The target was an integrase, or possibly a single domain of one. Its binding site was a largely helical surface, with tyrosines and leucines in the middle, a polar patch to one side and a loop at the end of the chain.

Target sequence: MSKPFDMELFLGGVLSGSYSTRQRHLRQAKAIQVAIFNRWHKDNPWAWQQKHLAWFLNHHVNSYAESTRYYYLLTIHFLTLRLGKPWRFEG

The starting design was a helical minibinder of 93 residues: SSSRRLYRMLVRAYRFMRREYRSYRADPSATAEIFAELLDDIRLLRDLLAHFRRNEADDEDDRRYLAMMISEFDAIIRDLRRRVARLEAEEAA

Predicted structure:
Amino acid sequence: MSKPFDMELFLGGVLSGSYSTRQRHLRQAKAIQVAIFNRWHKDNPWAWQQKHLAWFLNHHVNSYAESTRYYYLLTIHFLTLRLGKPWRFEG
Amino acid sequence: SSSRRLYRMLVRAYRFMRREYRSYRADPSATAEIFAELLDDIRLLRDLLAHFRRNEADDEDDRRYLAMMISEFDAIIRDLRRRVARLEAEEAA
């Protein structure tokens, strides 16, 4: 089995703040990676589109506490910063 | 639309973080670490609000509300930095 794309290395340039804050973002980024891989078999964030991140935020986390959804929103912001992609939602 | 849905989520996130700030500010047991974590999160949400206002928001009322949210978060960030510095100095003494 091939090694999943290294999210820690990928985000190392943009993660900031306290140790606990950085670890939360990394844990959440790995959860996003697993979810997108399970649905589209894409573990490499360079292959992700905005629709994949929007799907996670709007569909996968609906059963979570509302506050957890806001923390995932922040983690997705880190991902878009690292990818060099602005937040864009097309209706 | 997707931009409208994101805007509503940003407003709810702003209200949540503002409530967390007010709650911890009023809590005498809150630690420097708690305020530092809140500072990290509010800074990041402030950046996202600014990004959305600059690149996605085209409704005048939304842009004005976003500007107010950003301004309030800038004040909260200044207060949180002071609280973290004060509490860390007290721990070192």

The binder's first helix lay against target Tyr70, Tyr71 and Leu73. Its second helix covered target Leu74, His77 and Phe78 and presented acidic side chains to the polar patch of Ser18, Ser20, Thr21 and Arg24. Both helices also reached the target's terminal loop, around Arg88 and Glu90. All structures and binding outcomes described here were computed, and none was measured.

Relative to the running best, at this point the starting design, R5E made the predicted interaction neither stronger nor weaker. Binder Arg5, on the first helix, had only grazed target Asn58, and glutamate found no steady partner. There was apparently little to lose by reversing the charge, and Arg5 stayed.

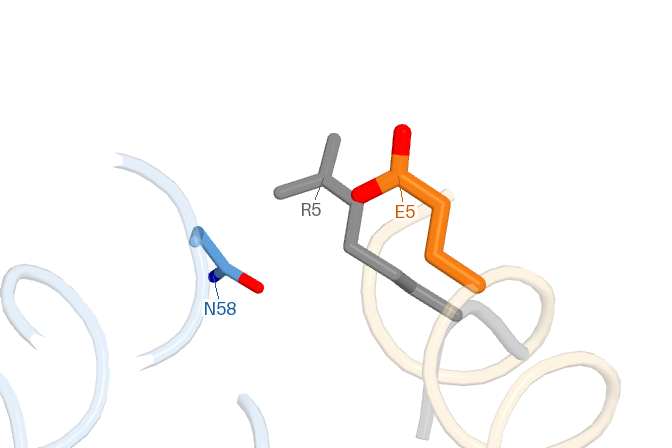
R5E beside target Asn58, with the old side chain in gray, the new one in orange and the target in blue. In every panel, a dashed line is a polar contact in that particular model; some don't hold up in repeat predictions, and the text doesn't count them.

Predicted binding by the A13E variant trailed far behind that of the running best. Binder Ala13, on the first helix, had rested against target Tyr70, and with glutamate the binder could not be placed reliably. Burying a charge against an aromatic ring probably cost too much, and the mutation was dropped.

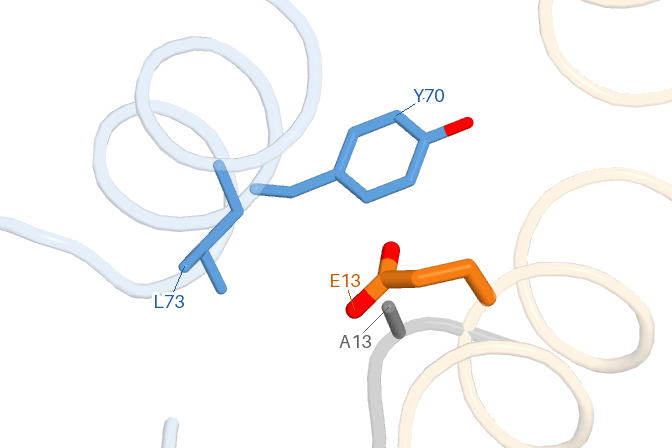
A13E with target Tyr70 and Leu73.

What L48R did, basically, was reduce predicted binding sharply. Binder Leu48, on the second helix, had touched target Leu73 and His77, whereas the arginine design gave no trustworthy complex. A long, charged side chain may be a poor match for that partly hydrophobic surface. Leu48 was retained.

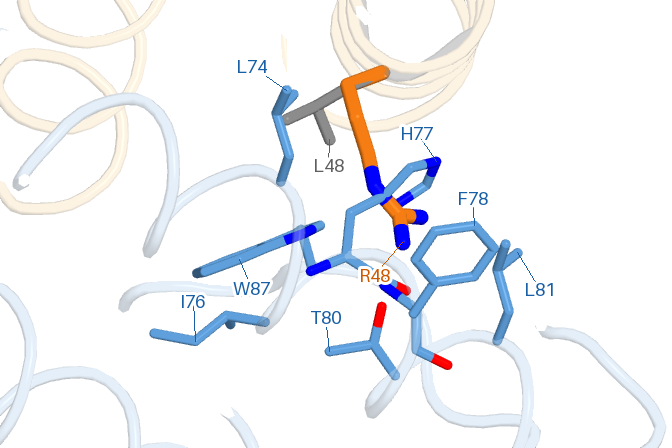
L48R laid onto the earlier design's pose, with nearby target residues including Leu74, His77 and Trp87.

When the binder took on A13M, its modelled engagement with the target was enhanced. Where alanine had reached only target Tyr70, methionine also reached Leu73 and Leu74, suggesting that its flexible, nonpolar chain filled spare room. The binder shifted as well: its Glu20 gained a hydrogen bond to target Tyr71 and its Glu33 met target Ser20, while its Leu45 left target Leu74. This design became the running best.

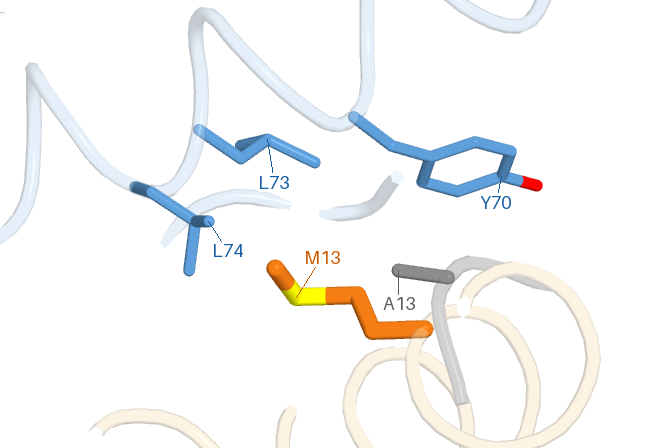
A13M with target Tyr70, Leu73 and Leu74.

Relative to the running best, which now carried Met13, F16L made the predicted interaction weaker. Binder Phe16, on the first helix, had spanned target Ser67, Tyr70 and Tyr71. Leucine lost the contact with Tyr71, as did neighboring binder Met17. The broad aromatic ring seems to cover the tyrosines better, and Phe16 stayed.

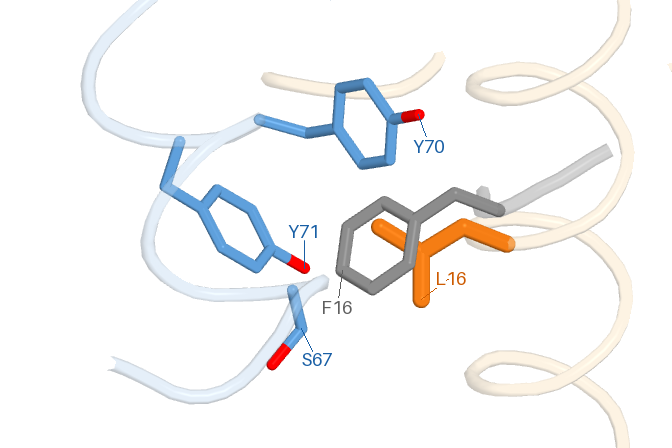
F16L with target Ser67, Tyr70 and Tyr71.

Computed binding by the D40Y variant fell far short of the running best. Binder Asp40, on the second helix, had hydrogen-bonded to target Thr21 and to both the backbone and side chain of target Ser18. Tyrosine left the binder's placement uncertain, plausibly because a bulky ring cannot reproduce the bonds of a compact carboxylate. Asp40 was kept.

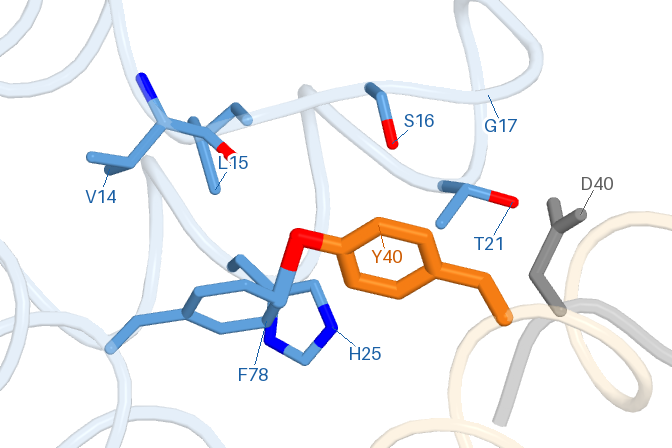
D40Y among target residues including Gly17, Thr21, His25 and Phe78.

The basic effect of E37Y was a steep drop in predicted binding. Binder Glu37, a helical turn from Asp40, had formed a hydrogen bond with target Ser20 and a salt bridge with target Arg24. No dependable arrangement emerged with tyrosine, perhaps because it removed the complementary charge while adding bulk. The mutation was discarded.

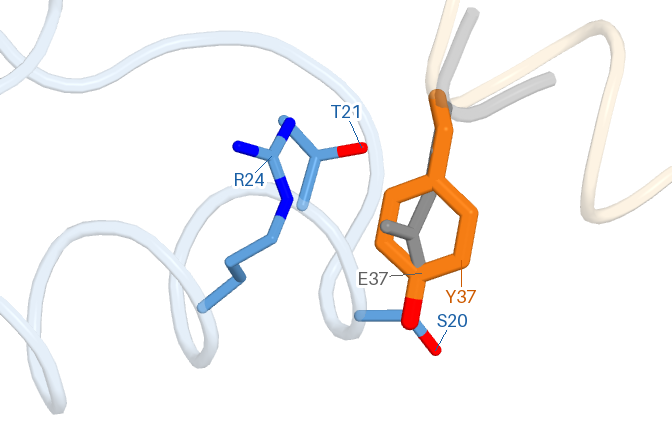
E37Y with target Ser20, Thr21 and Arg24.

With S2T, the binder's expected engagement with the target was severely impaired. Binder Ser2, at the start of the first helix, had brushed target Arg88. Threonine brushed target Glu90 instead, and binder Leu6 lost its contact with target Arg88. These small changes do not explain so large a loss. Ser2 remained.

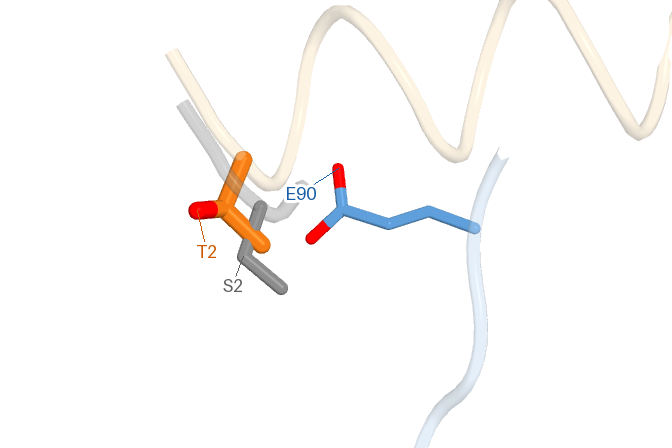
S2T near target Glu90, with the old binder laid onto the new pose.

Relative to the running best, S2W made the computed interaction much weaker. Serine's light touch on target Arg88 gave way to a complex that could not be modelled with confidence. Both threonine and tryptophan are larger than serine, so size may matter here, although the contacts did not establish that. Serine again stayed.

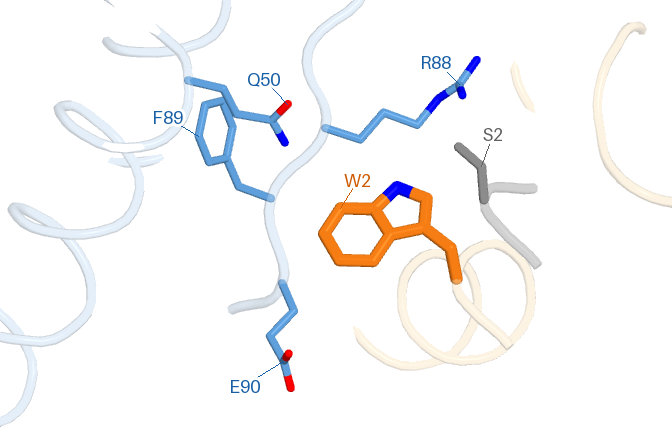
S2W with target Gln50, Arg88, Phe89 and Glu90.

Predicted binding by the F16Q variant lagged far behind that of the running best. Without binder Phe16 against target Ser67, Tyr70 and Tyr71, the design had no convincing placement and was set aside. The order of phenylalanine, then leucine, then glutamine suggests that this surface rewards nonpolar character, especially as a flat ring.

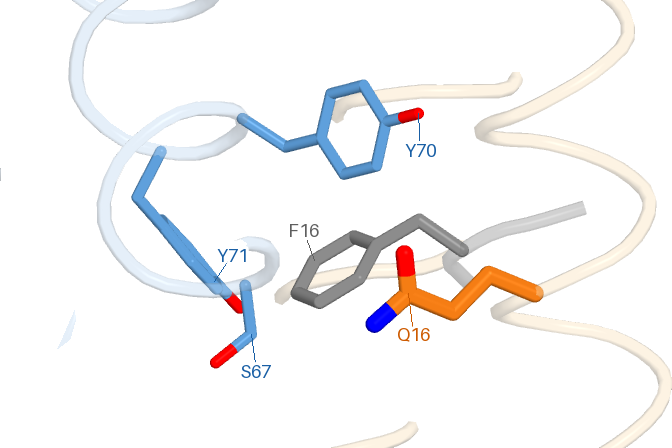
F16Q with target Ser67, Tyr70 and Tyr71.

What R43E did, essentially, was leave predicted binding as it was. Although this position lay on the binder's second helix, neither arginine nor glutamate made a lasting contact with the target, which probably explains why the charge mattered so little. The running best kept Arg43.

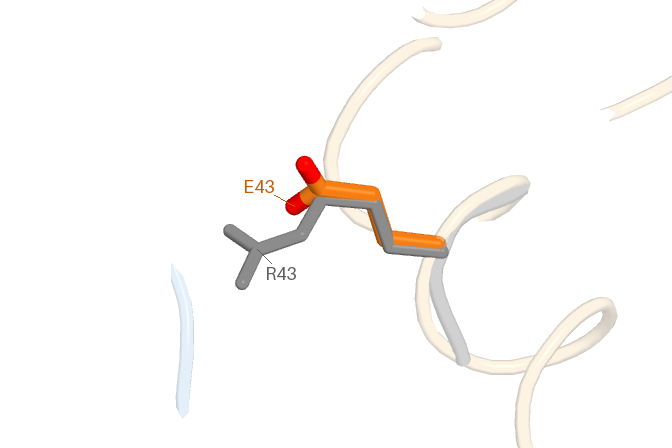
R43E, with no target residue close enough to be drawn.

Once the binder took on M13L, its modelled engagement was greatly impaired. Binder Met13 had nestled among target Tyr70, Leu73 and Leu74, but leucine yielded no reliable complex. Hydrophobicity alone was evidently not enough: branched leucine may crowd a space that accepts small alanine or slender methionine. Met13 was retained.

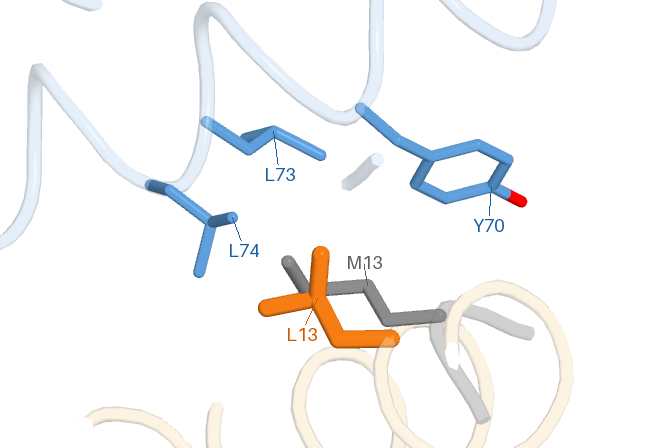
M13L with target Tyr70, Leu73 and Leu74.

Compared with the running best, D41W made the predicted interaction far weaker. Binder Asp41, on the second helix, had formed a salt bridge with target Arg24 and touched target Leu74. With tryptophan, the binding arrangement was unresolved. The lost charge, the added bulk or both could be responsible, and Asp41 stayed.

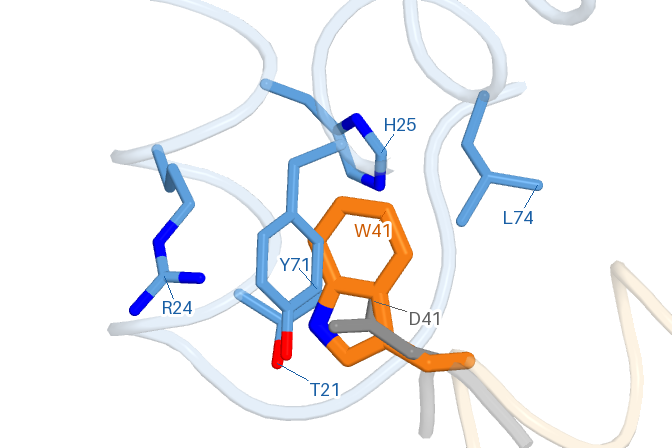
D41W among target residues including Arg24, Tyr71 and Leu74.

Predicted binding by the L44T variant surpassed that of the running best. Binder Leu44, on the second helix, had contacted target Leu74, His77 and Phe78, and threonine kept only Phe78. However, binder Ser2 gained a hydrogen bond to target Arg88, and binder Asp41 and Leu48 settled against target Tyr71 and His77, respectively. Binder Arg12 left target Tyr70, and binder Glu20 lost its bond to target Tyr71. The smaller side chain may have let the helices seat better overall. L44T joined A13M in the running best.

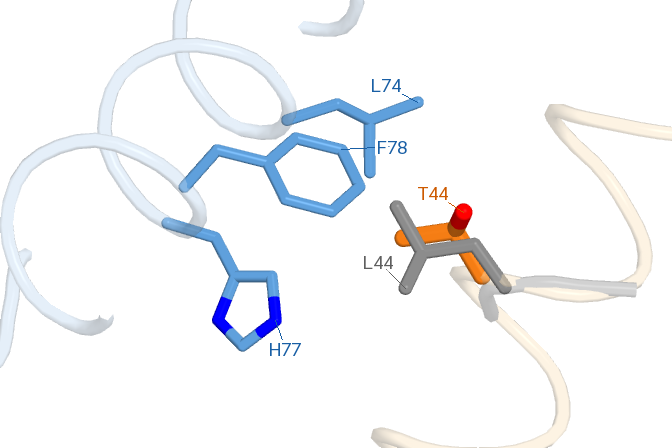
L44T with target Leu74, His77 and Phe78.

In essence, M9F cut predicted binding heavily. Binder Met9, on the first helix, had lain against target Leu73, Glu90 and Gly91. Phenylalanine kept these and added target Tyr70, but binder Met13 lost target Leu73, and binder Ser2 lost its bond to target Arg88. The rigid ring may have disturbed the surrounding fit, and it was not adopted.

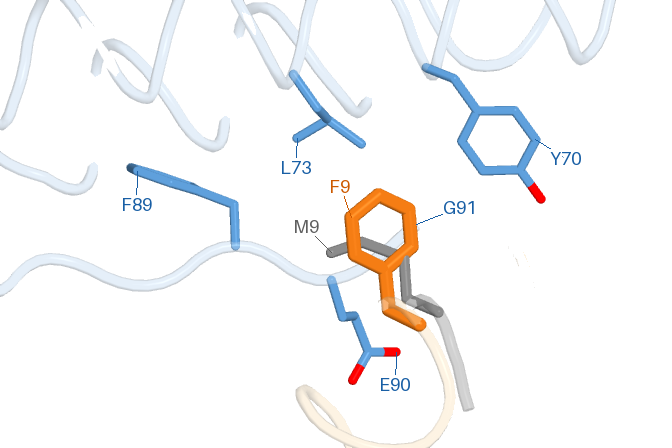
M9F with target Tyr70, Leu73, Phe89, Glu90 and Gly91.

When the binder took on E56V, its expected engagement was preserved. Binder Glu56, at the end of the second helix, had formed a salt bridge with target Arg88, whereas valine only skimmed target Trp87. The bridge from binder Arg5 to target Glu90 also disappeared. New contacts may have compensated, including binder Ser2 with the backbone of target Phe89 and binder Leu6 with target Leu73. Glu56 stayed.

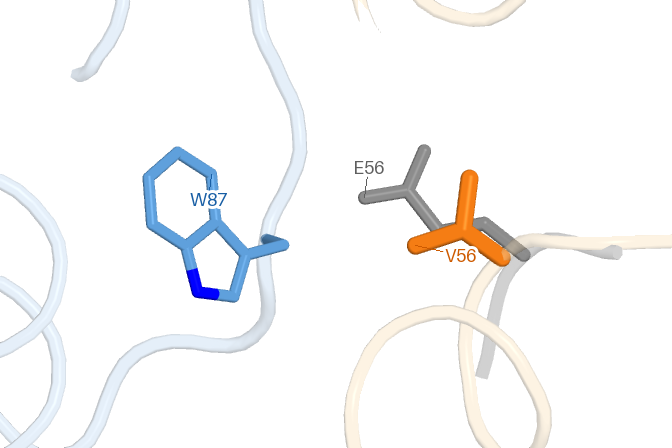
E56V near target Trp87, with the old binder laid onto the new pose.

Relative to the running best, M9R made the modelled interaction much weaker. Arginine still touched target Leu73 and Gly91, and it exchanged methionine's contact with target Glu90 for a hydrogen bond to the backbone of target Phe89. That bond may not have repaid the cost of putting a charge beside a leucine. Binder Met9, both flexible and nonpolar, was kept.

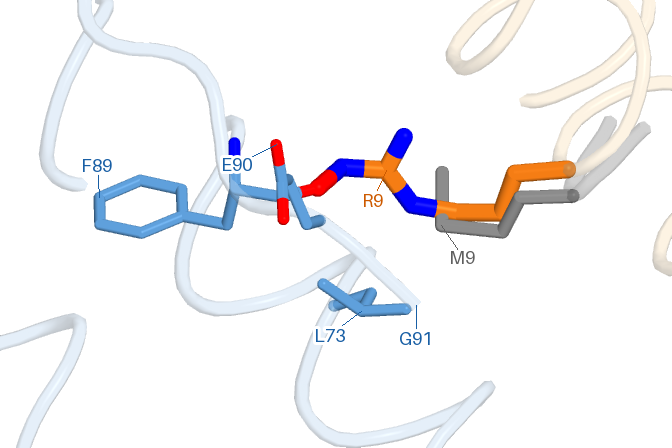
M9R with target Leu73, Phe89, Glu90 and Gly91.

Computed binding by the L6Y variant exceeded that of the running best. Binder Leu6, on the first helix, had made only glancing contact with target Arg88, Phe89 and Glu90. Tyrosine lay against Arg88, plausibly because its ring offers arginine a broad face. Binder Arg12 and Glu20 regained their contacts with target Tyr70 and Tyr71, respectively, although binder Ser2 lost its bond to target Arg88. L6Y was carried forward.

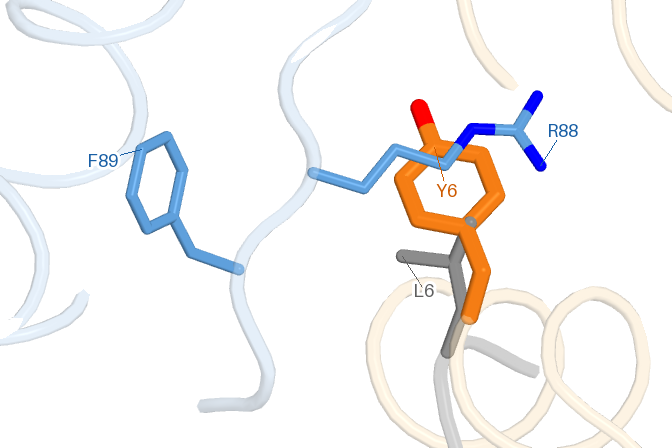
L6Y with target Arg88 and Phe89.

What D59E did, basically, was leave predicted binding unchanged. Binder Asp59 sat in a loop with no persistent target contact, and the slightly longer glutamate found none either. The mutation was not kept.

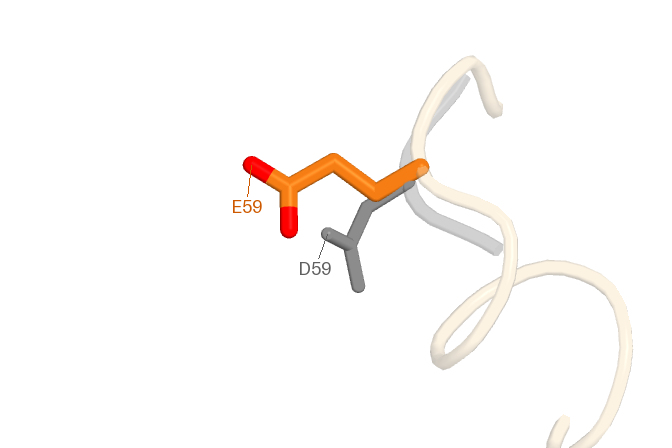
D59E, with no target residue near enough to be shown.

The best design overall was L6Y+A13M+L44T, predicted to bind far better than the starting design and with a confidently modelled interface.

Its sequence: SSSRRYYRMLVRMYRFMRREYRSYRADPSATAEIFAELLDDIRTLRDLLAHFRRNEADDEDDRRYLAMMISEFDAIIRDLRRRVARLEAEEAA

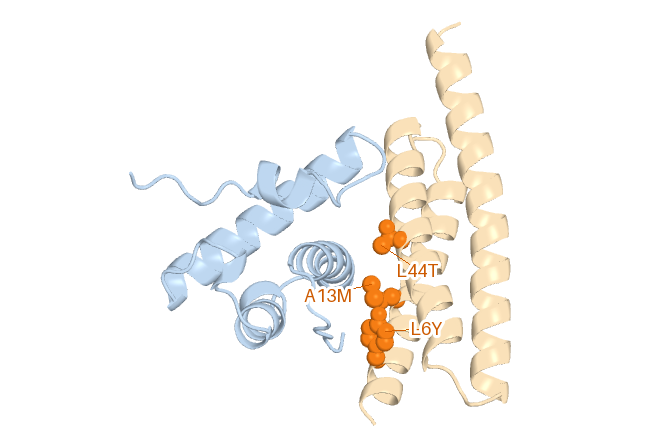
The whole final complex, with the target in pale blue, the binder in pale orange and the side chains of L6Y+A13M+L44T as orange spheres.

Against this target, the predictions favored a first helix with carefully shaped nonpolar side chains. Flexible methionines at binder positions 9 and 13 covered the surface around target Leu73, and an aromatic ring at binder position 16 spanned target Tyr70 and Tyr71. At the terminal loop, binder Tyr6 suited target Arg88, while the salt bridges from binder Arg5 and Glu56 appeared dispensable.

On the second helix, the predictions favored acidic side chains at binder positions 37, 40 and 41, facing target Ser18, Ser20, Thr21 and Arg24. They also preferred the smaller threonine at binder position 44, beside target Phe78, and leucine at binder position 48, against target His77.

The binder changes they disfavored were large aromatics in place of those acids, charges at positions 9, 13 or 48, a ring at 9, leucine at 13, loss of the ring at 16 and larger replacements for Ser2. Mutations at positions 43 and 59, which had no steady target partner, brought no predicted gain.